Engineer: The binder covers a stretch of helices, plus nearby loop residues, on a cytochrome c from Hyphomicrobiales.

The target: MRRFLLSLSTLAIIAGVAHAGPVEDREALMKERGRLMGELGKMAKGEVAFDAAATLAALQTLQANAEKGLDVDGLWPAGSQGDTEASPKIWEDNAGFKAESEKYKSVVDAAVASAPADVAGLQAAMGSMGQECAACHQTYRVKK

The starting binder: MTVDEAIERVRNNPEFSDSLKRFFVNVLREFGDRSIATFEKVFSSDLDEDEHLYIIIGAKAKLQ

Modelled complex:
């Protein structure tokens, strides 16, 4: 009797990349949004010359960012408040928070569609988006 | 409030960067009384410097 111990156990240990949790994901989205608004802000203040192609590219990146932000349940699941700047109001008025996220997305869509051709057009687009940033943060963020 | 009072309040705000102070003072000087309601809103809100900037940027676009 011959023992054939050819066990082809191909244990493909895929070293799983640790997934960022919902807190890290939403903070990354907010940081990206802040960076892009800051880049646009330098042109809007006149510190950097207006660039129509760079403006549109930044707005389109903000648009993709805003689309990801519509996944409120994935980014702000119940119990994810922790020691963050997130207000409990996000979960106490979850429908209102979702509505604000959709409003912001619609304002960013309009900014992209406007395709700003000069500083005045950029300033108008930033005013509309920035009003929604302020409205959301005033209700759903606590300053630490 | 007066334009001069608003300019003084902007210049004395320790939370505003020098870049922001220059931009806000320029808006106040260019538009005067027409910009005051917007600055009163900024001074009465508990928002970040960046959100204050975006509000004033939008107001400037509407006044031009």
């Amino acid at each position: 009797m011959r023992r054939f111990l050819l066990s082809l156990s191909t244990l493909a240990i895929i070293a799983g990349v640790a997934h960022a949790g919902p807190v890290e994901d939403r903070e990354a989205l907010m940081k990206e949004r802040g960076r892009l608004m800051g880049e646009l802000g330098k042109m809007a203040k006149g510190e950097v010359a207006f660039d129509a192609a760079a403006t549109l590219a930044a707005l389109q990146t903000l648009q993709a960012n805003a689309e990801k932000g519509l996944d409120v349940d994935g980014l702000w699941p119940a119990g994810s408040q922790g020691d963050t700047e997130a207000s409990p109001k996000i979960w106490e008025d979850n429908a209102g928070f979702k509505a604000e996220s959709e409003k912001y997305k619609s304002v960013v869509d309009a900014a992209v569609a406007s395709a700003p051709a000069d500083v005045a057009g950029l300033q108008a687009a930033m005013g509309s988006m920035g009003q929604e940033c302020a409205a959301c943060h005033q209700t759903y963020r606590v300053k630490k | 409030m007066t334009v001069d009072e608003a300019i003084e309040r902007v210049r004395n705000n320790p939370e505003f960067s020098d870049s922001l102070k220059r931009f806000f003072v320029n808006v106040l000087r260019e538009f005067g009384d027409r910009s005051i309601a917007t600055f009163e809103k900024v001074f009465s809100s508990d928002l970040d410097e960046d959100e204050h900037l975006y509000i004033i940027i939008g107001a400037k676009a509407k006044l031009q």

How do they meet?

Analyst: All structures and outcomes here are computed predictions, with nothing measured experimentally. The binder's fourth helix lies across the target's Met37, Ala44, Gln123, Met126 and Ala134. Its Asp46, Asp48 and Glu51 form salt bridges at the target's Arg141 and Lys143, while its second helix reaches the target's Lys45.

Engineer: The best design so far serves as the template for each step. What about leucine in place of the binder's Phe23, glutamine in place of Lys60 and lysine in place of Gln64?

Analyst: Predicted affinity decreases sharply. Position 23 leaves the target's Lys45, position 60 now only grazes the target's Gln123, and position 64 loses its hydrogen bond there. Loosening both sites may explain it.

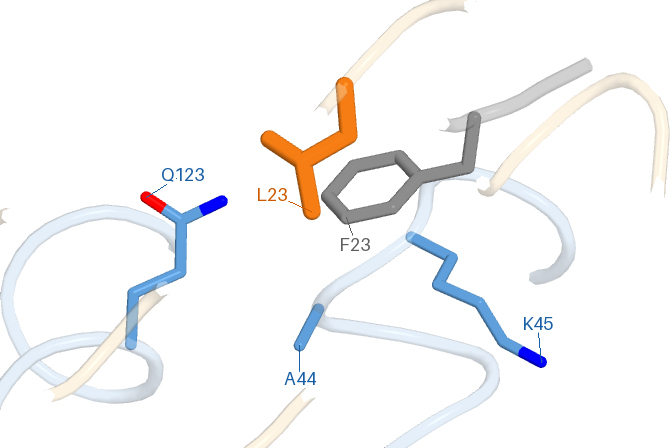
Leucine in place of Phe23 near Ala44, Lys45 and Gln123, with the old side chain gray, the new orange and target residues blue. Only one of the repeated predictions is pictured each time, with dashes for its possible hydrogen bonds; only those that persist from model to model count as bonds in the text.

Engineer: And glutamine in place of Phe23, arginine in place of Asp46 and glycine in place of Leu53?

Analyst: That is predicted to diminish binding greatly, and no reliable pose emerges. Phe23 and Leu53 both rest against the target's Lys45 in the template, and Asp46 pairs with its Lys143. Removing hydrophobic cover while reversing a charge plausibly costs too much.

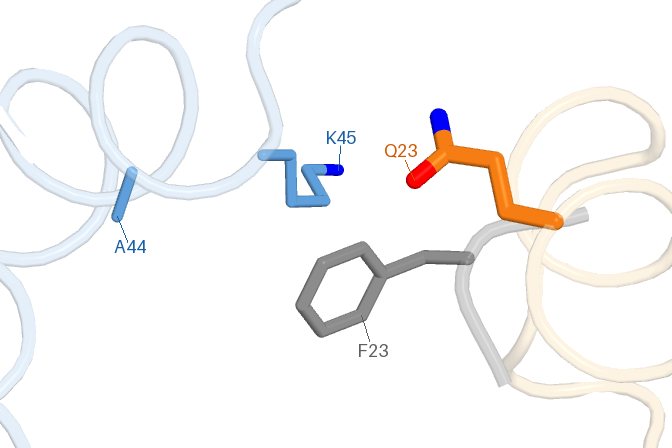
Glutamine in place of Phe23 near the target's Ala44 and Lys45, overlaid on the template's pose.

Engineer: Threonine in place of Leu47, with tyrosine in place of Gly58?

Analyst: The pair is predicted to be strongly deleterious. Tyr58 gains a hydrogen bond to the target's Gln131, but position 47 gives up the target's Ala134 and Gln138 and its backbone hydrogen bond to Lys143. The loop's losses may outweigh the gain.

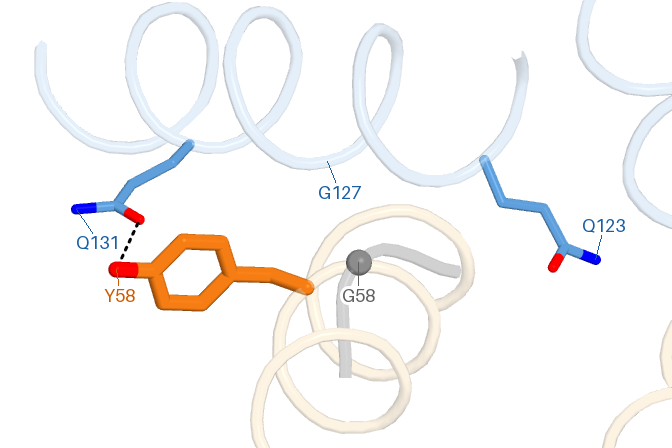
Tyrosine in place of Gly58, with the target's Gln123, Gly127 and Gln131.

Engineer: What of tryptophan in place of Phe23, leucine in place of Glu51 and serine in place of Gly58?

Analyst: Predicted affinity decreases a great deal. Trp23 keeps the target's Lys45 and Ser58 bonds to its Gln131. However, leucine cannot reproduce Glu51's hydrogen bond to the target's His137 or salt bridge to Arg141, a possible cause.

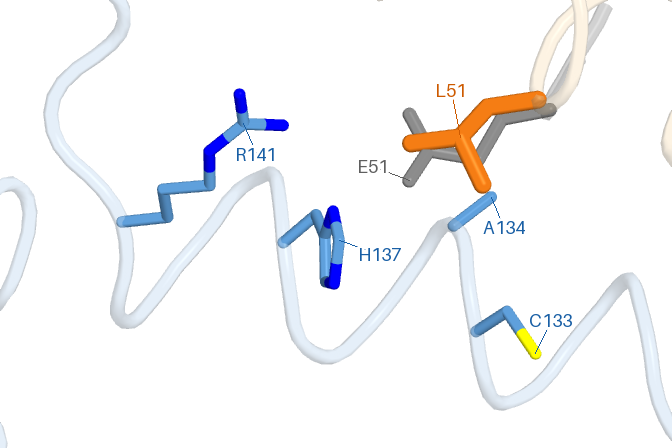
Leucine in place of Glu51, with the target's Cys133, Ala134, His137 and Arg141.

Engineer: Next, arginine in place of Leu47, glycine in place of Tyr54 and leucine in place of Ile57?

Analyst: These are predicted to boost binding, and become the template. Arg47 hydrogen-bonds to the target's Gln138 and keeps the backbone bond to Lys143. Gly54 surrenders tyrosine's packing against the target's Met37, Met126 and Gly130, and Leu57 retains only Gln123. The binder's Glu49 gains a salt bridge to the target's Lys45. Shedding the ring may let the helix settle differently, though no mutation is isolated.

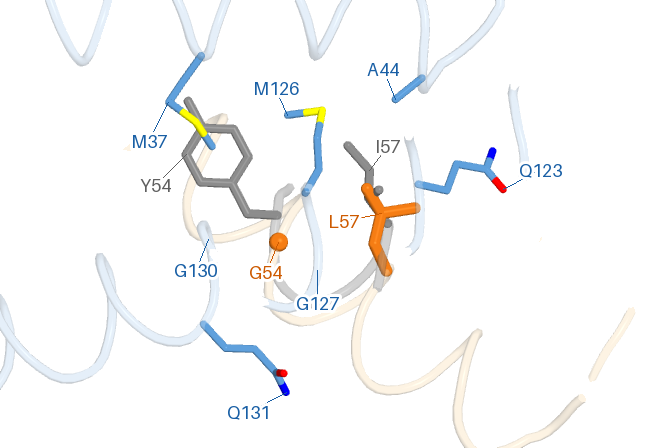
Glycine in place of Tyr54 and leucine in place of Ile57, with target residues including Met37, Gln123, Met126 and Gly130.

Engineer: Tyrosine in place of Ile55 and serine in place of Leu57?

Analyst: This is predicted to diminish binding. Ser57 still meets the target's Gln123, but Tyr55 lacks isoleucine's contact with its Ala134, and Glu49's salt bridge disappears. The ring may fit poorly there.

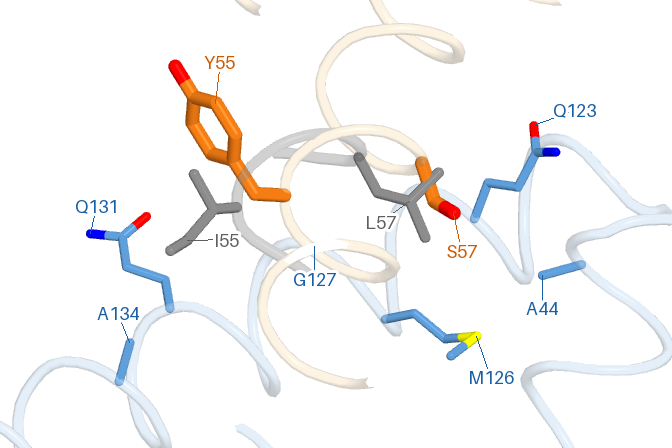
Tyrosine in place of Ile55 and serine in place of Leu57, with target residues including Gln123 and Ala134.

Engineer: How about proline in place of Arg47 and glutamate in place of Asp50?

Analyst: Predicted affinity decreases steeply. Glu50 stays against the target's Met37, but position 47 loses its bonds to the target's Gln138 and Lys143. Proline lacks a backbone NH and restricts the loop's shape, making it the likelier cause.

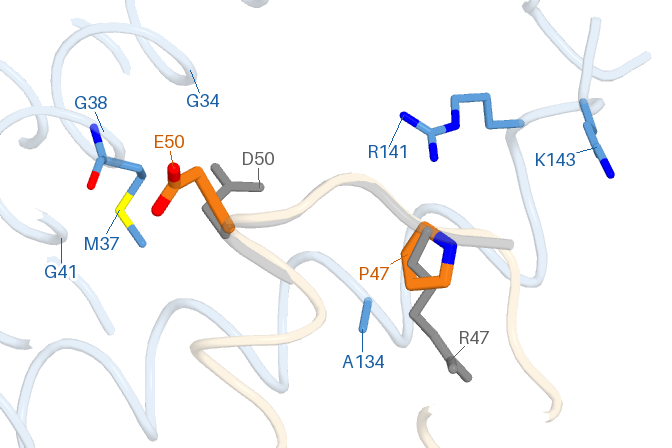
Proline in place of Arg47 and glutamate in place of Asp50, with target residues including Met37, Arg141 and Lys143.

Engineer: Threonine in place of Leu20, with methionine in place of Asp50?

Analyst: That is predicted to be neutral, so the template stays. Thr20 turns a faint contact with the target's Lys45 into a hydrogen bond, and Met50 meets its Met37 as aspartate does. Position 50 apparently does not need a charge.

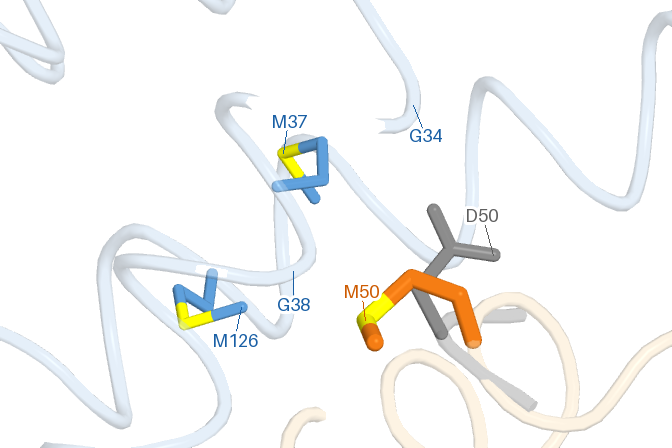
Methionine in place of Asp50, with the target's Gly34, Met37, Gly38 and Met126.

Engineer: Glutamate in place of Asp46 and valine in place of Leu57?

Analyst: Predicted affinity is essentially unchanged, and neither is kept. Val57 adds the target's Met126 to Gln123, while Glu46 touches the target's Lys143 without a salt bridge. Glu51's bridge to the target's Arg141 also lapses, so neither bridge seems indispensable.

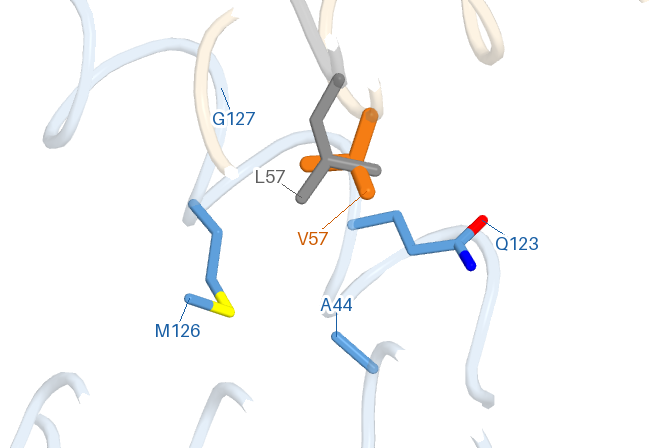
Valine in place of Leu57, with the target's Ala44, Gln123, Met126 and Gly127.

Engineer: What about serine in place of the binder's Ala37, leucine in place of Arg47 and isoleucine in place of Leu57?

Analyst: The combination is predicted to be highly deleterious. Position 37 stays off the interface, and Ile57 touches the target's Gln123 and Gly127. Leu47 lies against the target's Ala134 and Gln138 but lacks the hydrogen bonds to Gln138 and Lys143, suggesting that packing does not replace them.

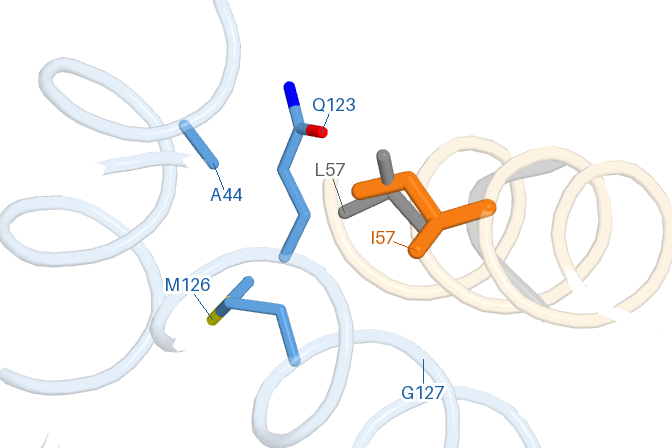
Isoleucine in place of Leu57, with the target's Ala44, Gln123, Met126 and Gly127.

Engineer: Glutamine in place of Leu53, tyrosine in place of Leu57 and threonine in place of Gly58?

Analyst: They are predicted to diminish binding substantially. Tyr57 spreads onto the target's Ala44 and Met126, and Thr58 bonds to its Gly127 and Gln131. Yet position 53 slips from the target's Gly41 and Lys45, and Ile55 from its Ala134. The added bulk may displace the helix.

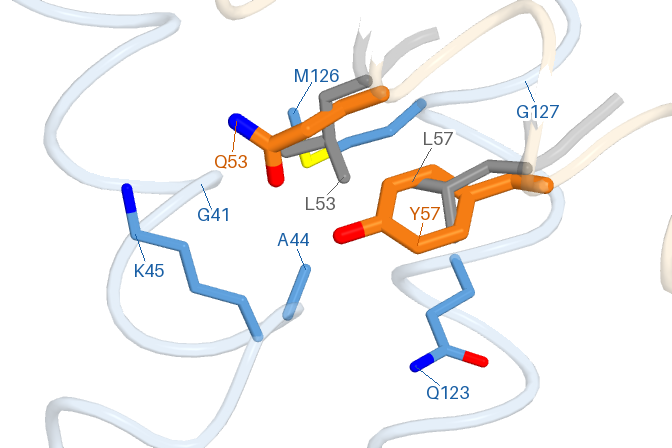
Glutamine in place of Leu53 and tyrosine in place of Leu57, with target residues including Gly41, Ala44, Lys45 and Met126.

Engineer: And alanine in place of Gly58, with threonine in place of Ala61?

Analyst: These are predicted to be beneficial, and join the template. Ala58 nestles against the target's Gly127 and Gln131, which glycine only brushes. Thr61 comes lightly into reach of the target's Gln123 and Ala124. A methyl group plausibly fills a shallow gap, and alanine favors helices, though threonine may contribute.

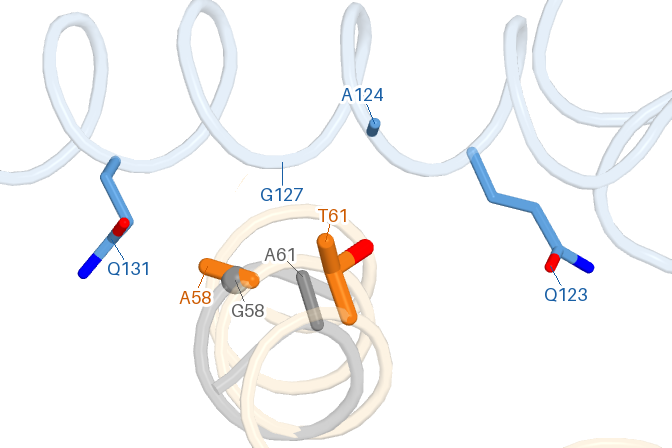
Alanine in place of Gly58 and threonine in place of Ala61, with the target's Gln123, Ala124, Gly127 and Gln131.

Engineer: Lysine in place of Arg22 and leucine in place of Glu51?

Analyst: Predicted affinity decreases drastically, and the binder cannot be placed with confidence. Arg22 only skims the target's Glu47, whereas Glu51 engages its Cys133, Ala134, His137 and Arg141, so losing the glutamate probably matters more.

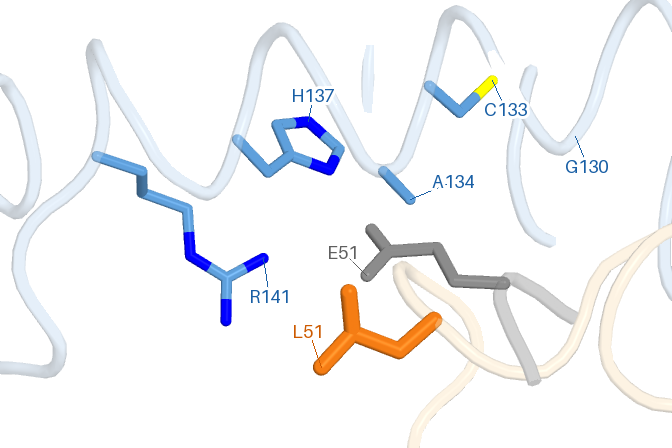
Leucine in place of Glu51, with the target's Gly130, Cys133, Ala134, His137 and Arg141.

Engineer: Serine in place of Arg47, with glutamine in place of Ala58?

Analyst: That is predicted to be deleterious. Gln58 keeps alanine's partners, but Ser47 loses the backbone bond to the target's Lys143, and Asp46 loses its salt bridge there. The loop seems less well anchored.

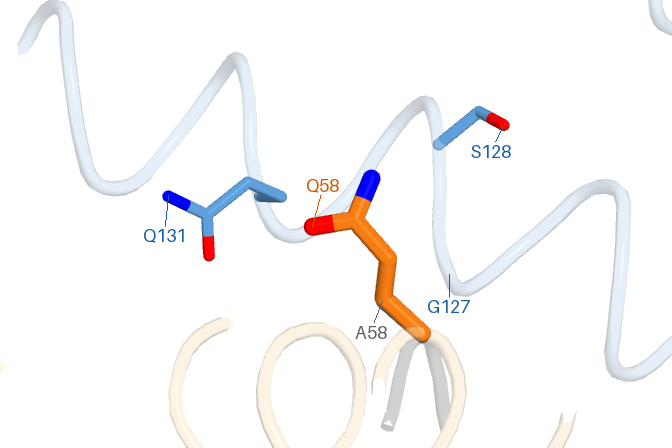
Glutamine in place of Ala58, with the target's Gly127, Ser128 and Gln131.

Engineer: What of isoleucine in place of Leu53 and phenylalanine in place of Leu57?

Analyst: The pair is predicted to diminish binding severely. Ile53 keeps the target's Lys45 and Phe57 adds its Ala44, while Arg47's backbone bond to the target's Lys143 disappears. The local contacts do not explain so large a drop.

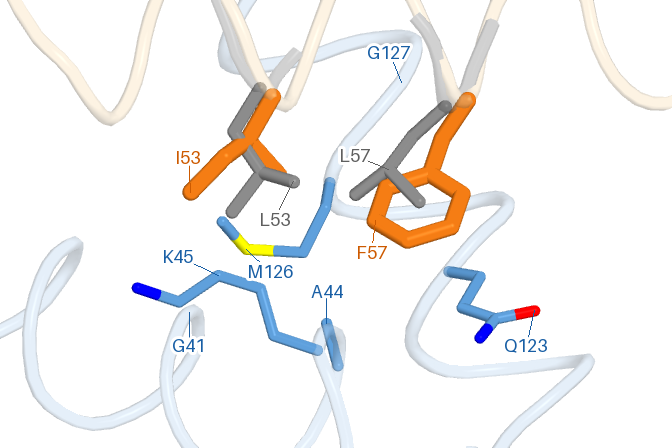
Isoleucine in place of Leu53 and phenylalanine in place of Leu57, with target residues including Ala44, Lys45 and Gln123.

Engineer: Methionine in place of both Asp50 and Glu51, plus serine in place of Leu57?

Analyst: Predicted affinity decreases heavily. Met50 and Ser57 keep their target neighbors. Met51 preserves the packing but not the polar bonds to the target's His137 and Arg141, and the binder's Arg47 and Asp48 lose their bonds too. Met50 is tolerated earlier, which points toward the other mutations.

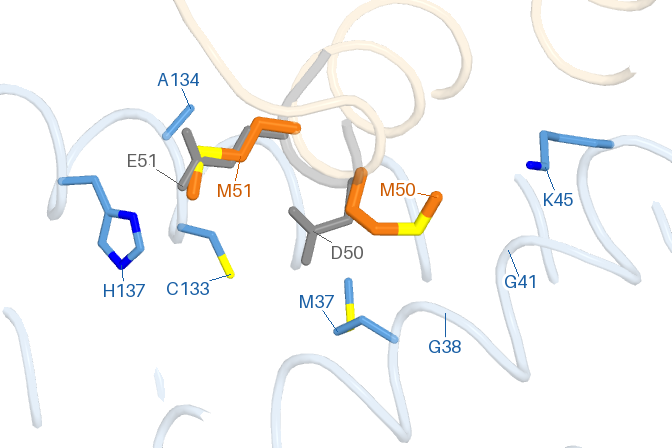
Methionine in place of Asp50 and Glu51, with target residues including Met37, Ala134 and His137.

Engineer: Glutamine in place of Arg22 and phenylalanine in place of Leu53?

Analyst: This is predicted to be markedly deleterious. Gln22 drops a marginal contact with the target's Glu47, while Phe53 extends beyond the target's Lys45 to Ala44 and Met126. Crowding is possible, but the contacts give no clear explanation.

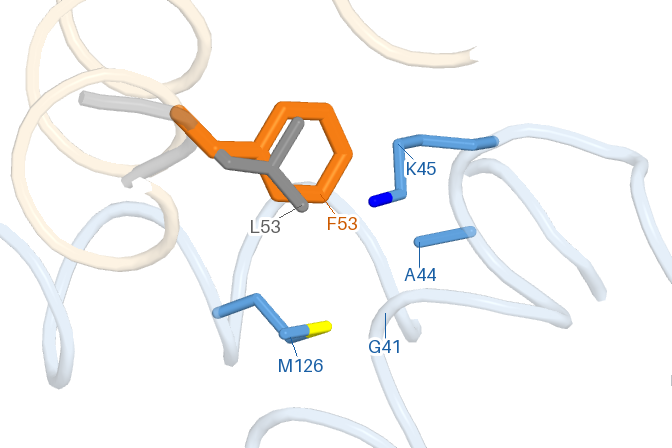
Phenylalanine in place of Leu53, with the target's Gly41, Ala44, Lys45 and Met126.

Engineer: Lysine in place of both Leu20 and Glu51?

Analyst: These are predicted to diminish binding greatly, leaving no trustworthy pose. In the template, position 20 lies near the target's Lys45 and position 51 pairs with its Arg141, so both lysines probably face repulsion.

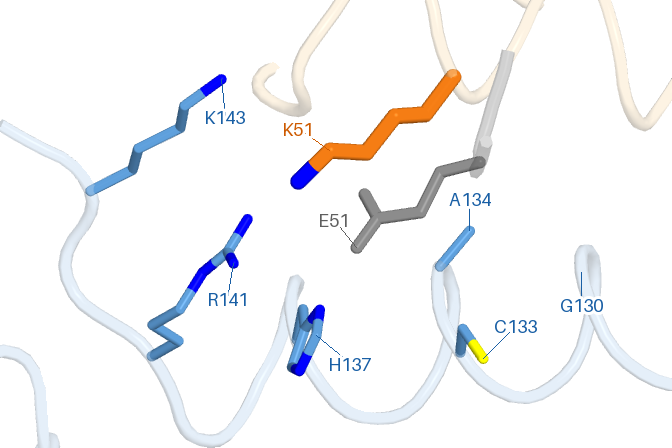
Lysine in place of Glu51, overlaid on the template's pose, with target residues including His137, Arg141 and Lys143.

Engineer: Which design comes out best?

Analyst: The template carrying Arg47, Gly54, Leu57, Ala58 and Thr61. Its predicted affinity is far above the starting binder's, and its interface is modelled with confidence.

Its sequence: MTVDEAIERVRNNPEFSDSLKRFFVNVLREFGDRSIATFEKVFSSDRDEDEHLGIILAAKTKLQ

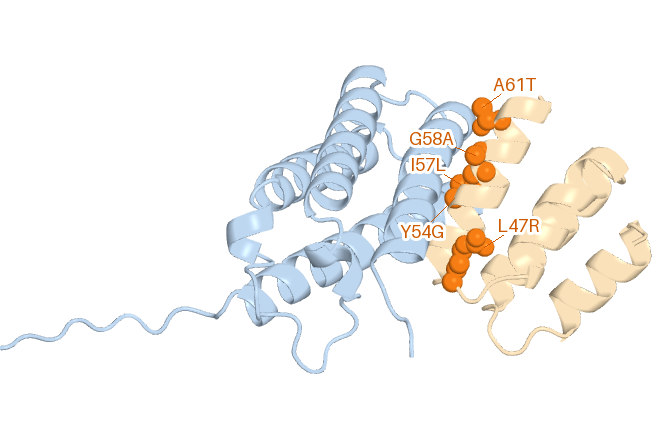
The final complex, with the target pale blue, the binder pale orange and side chains differing from the start as orange spheres.

Engineer: So what does this target want from a binder?

Analyst: The predictions favor acidic side chains facing its basic ones: Glu51 at the target's His137 and Arg141, Asp46 and Asp48 toward its Lys143, and Glu49 at its Lys45. They favor arginine at binder position 47, with the backbone bonded to the target's Lys143, and Phe23 and Leu53 against the target's Lys45. Along the binder's fourth helix, they favor small or aliphatic residues: glycine at 54, isoleucine at 55, leucine or valine at 57 and alanine at 58. Position 50 appears more forgiving.

Since the mutations come in groups, individual effects remain inferences. Still, the predictions argue against replacing Glu51, Arg47 or Leu53, adding positive charge opposite the target's basic residues, or putting aromatic rings at binder positions 53, 55, 57 and 58, even where they add contacts.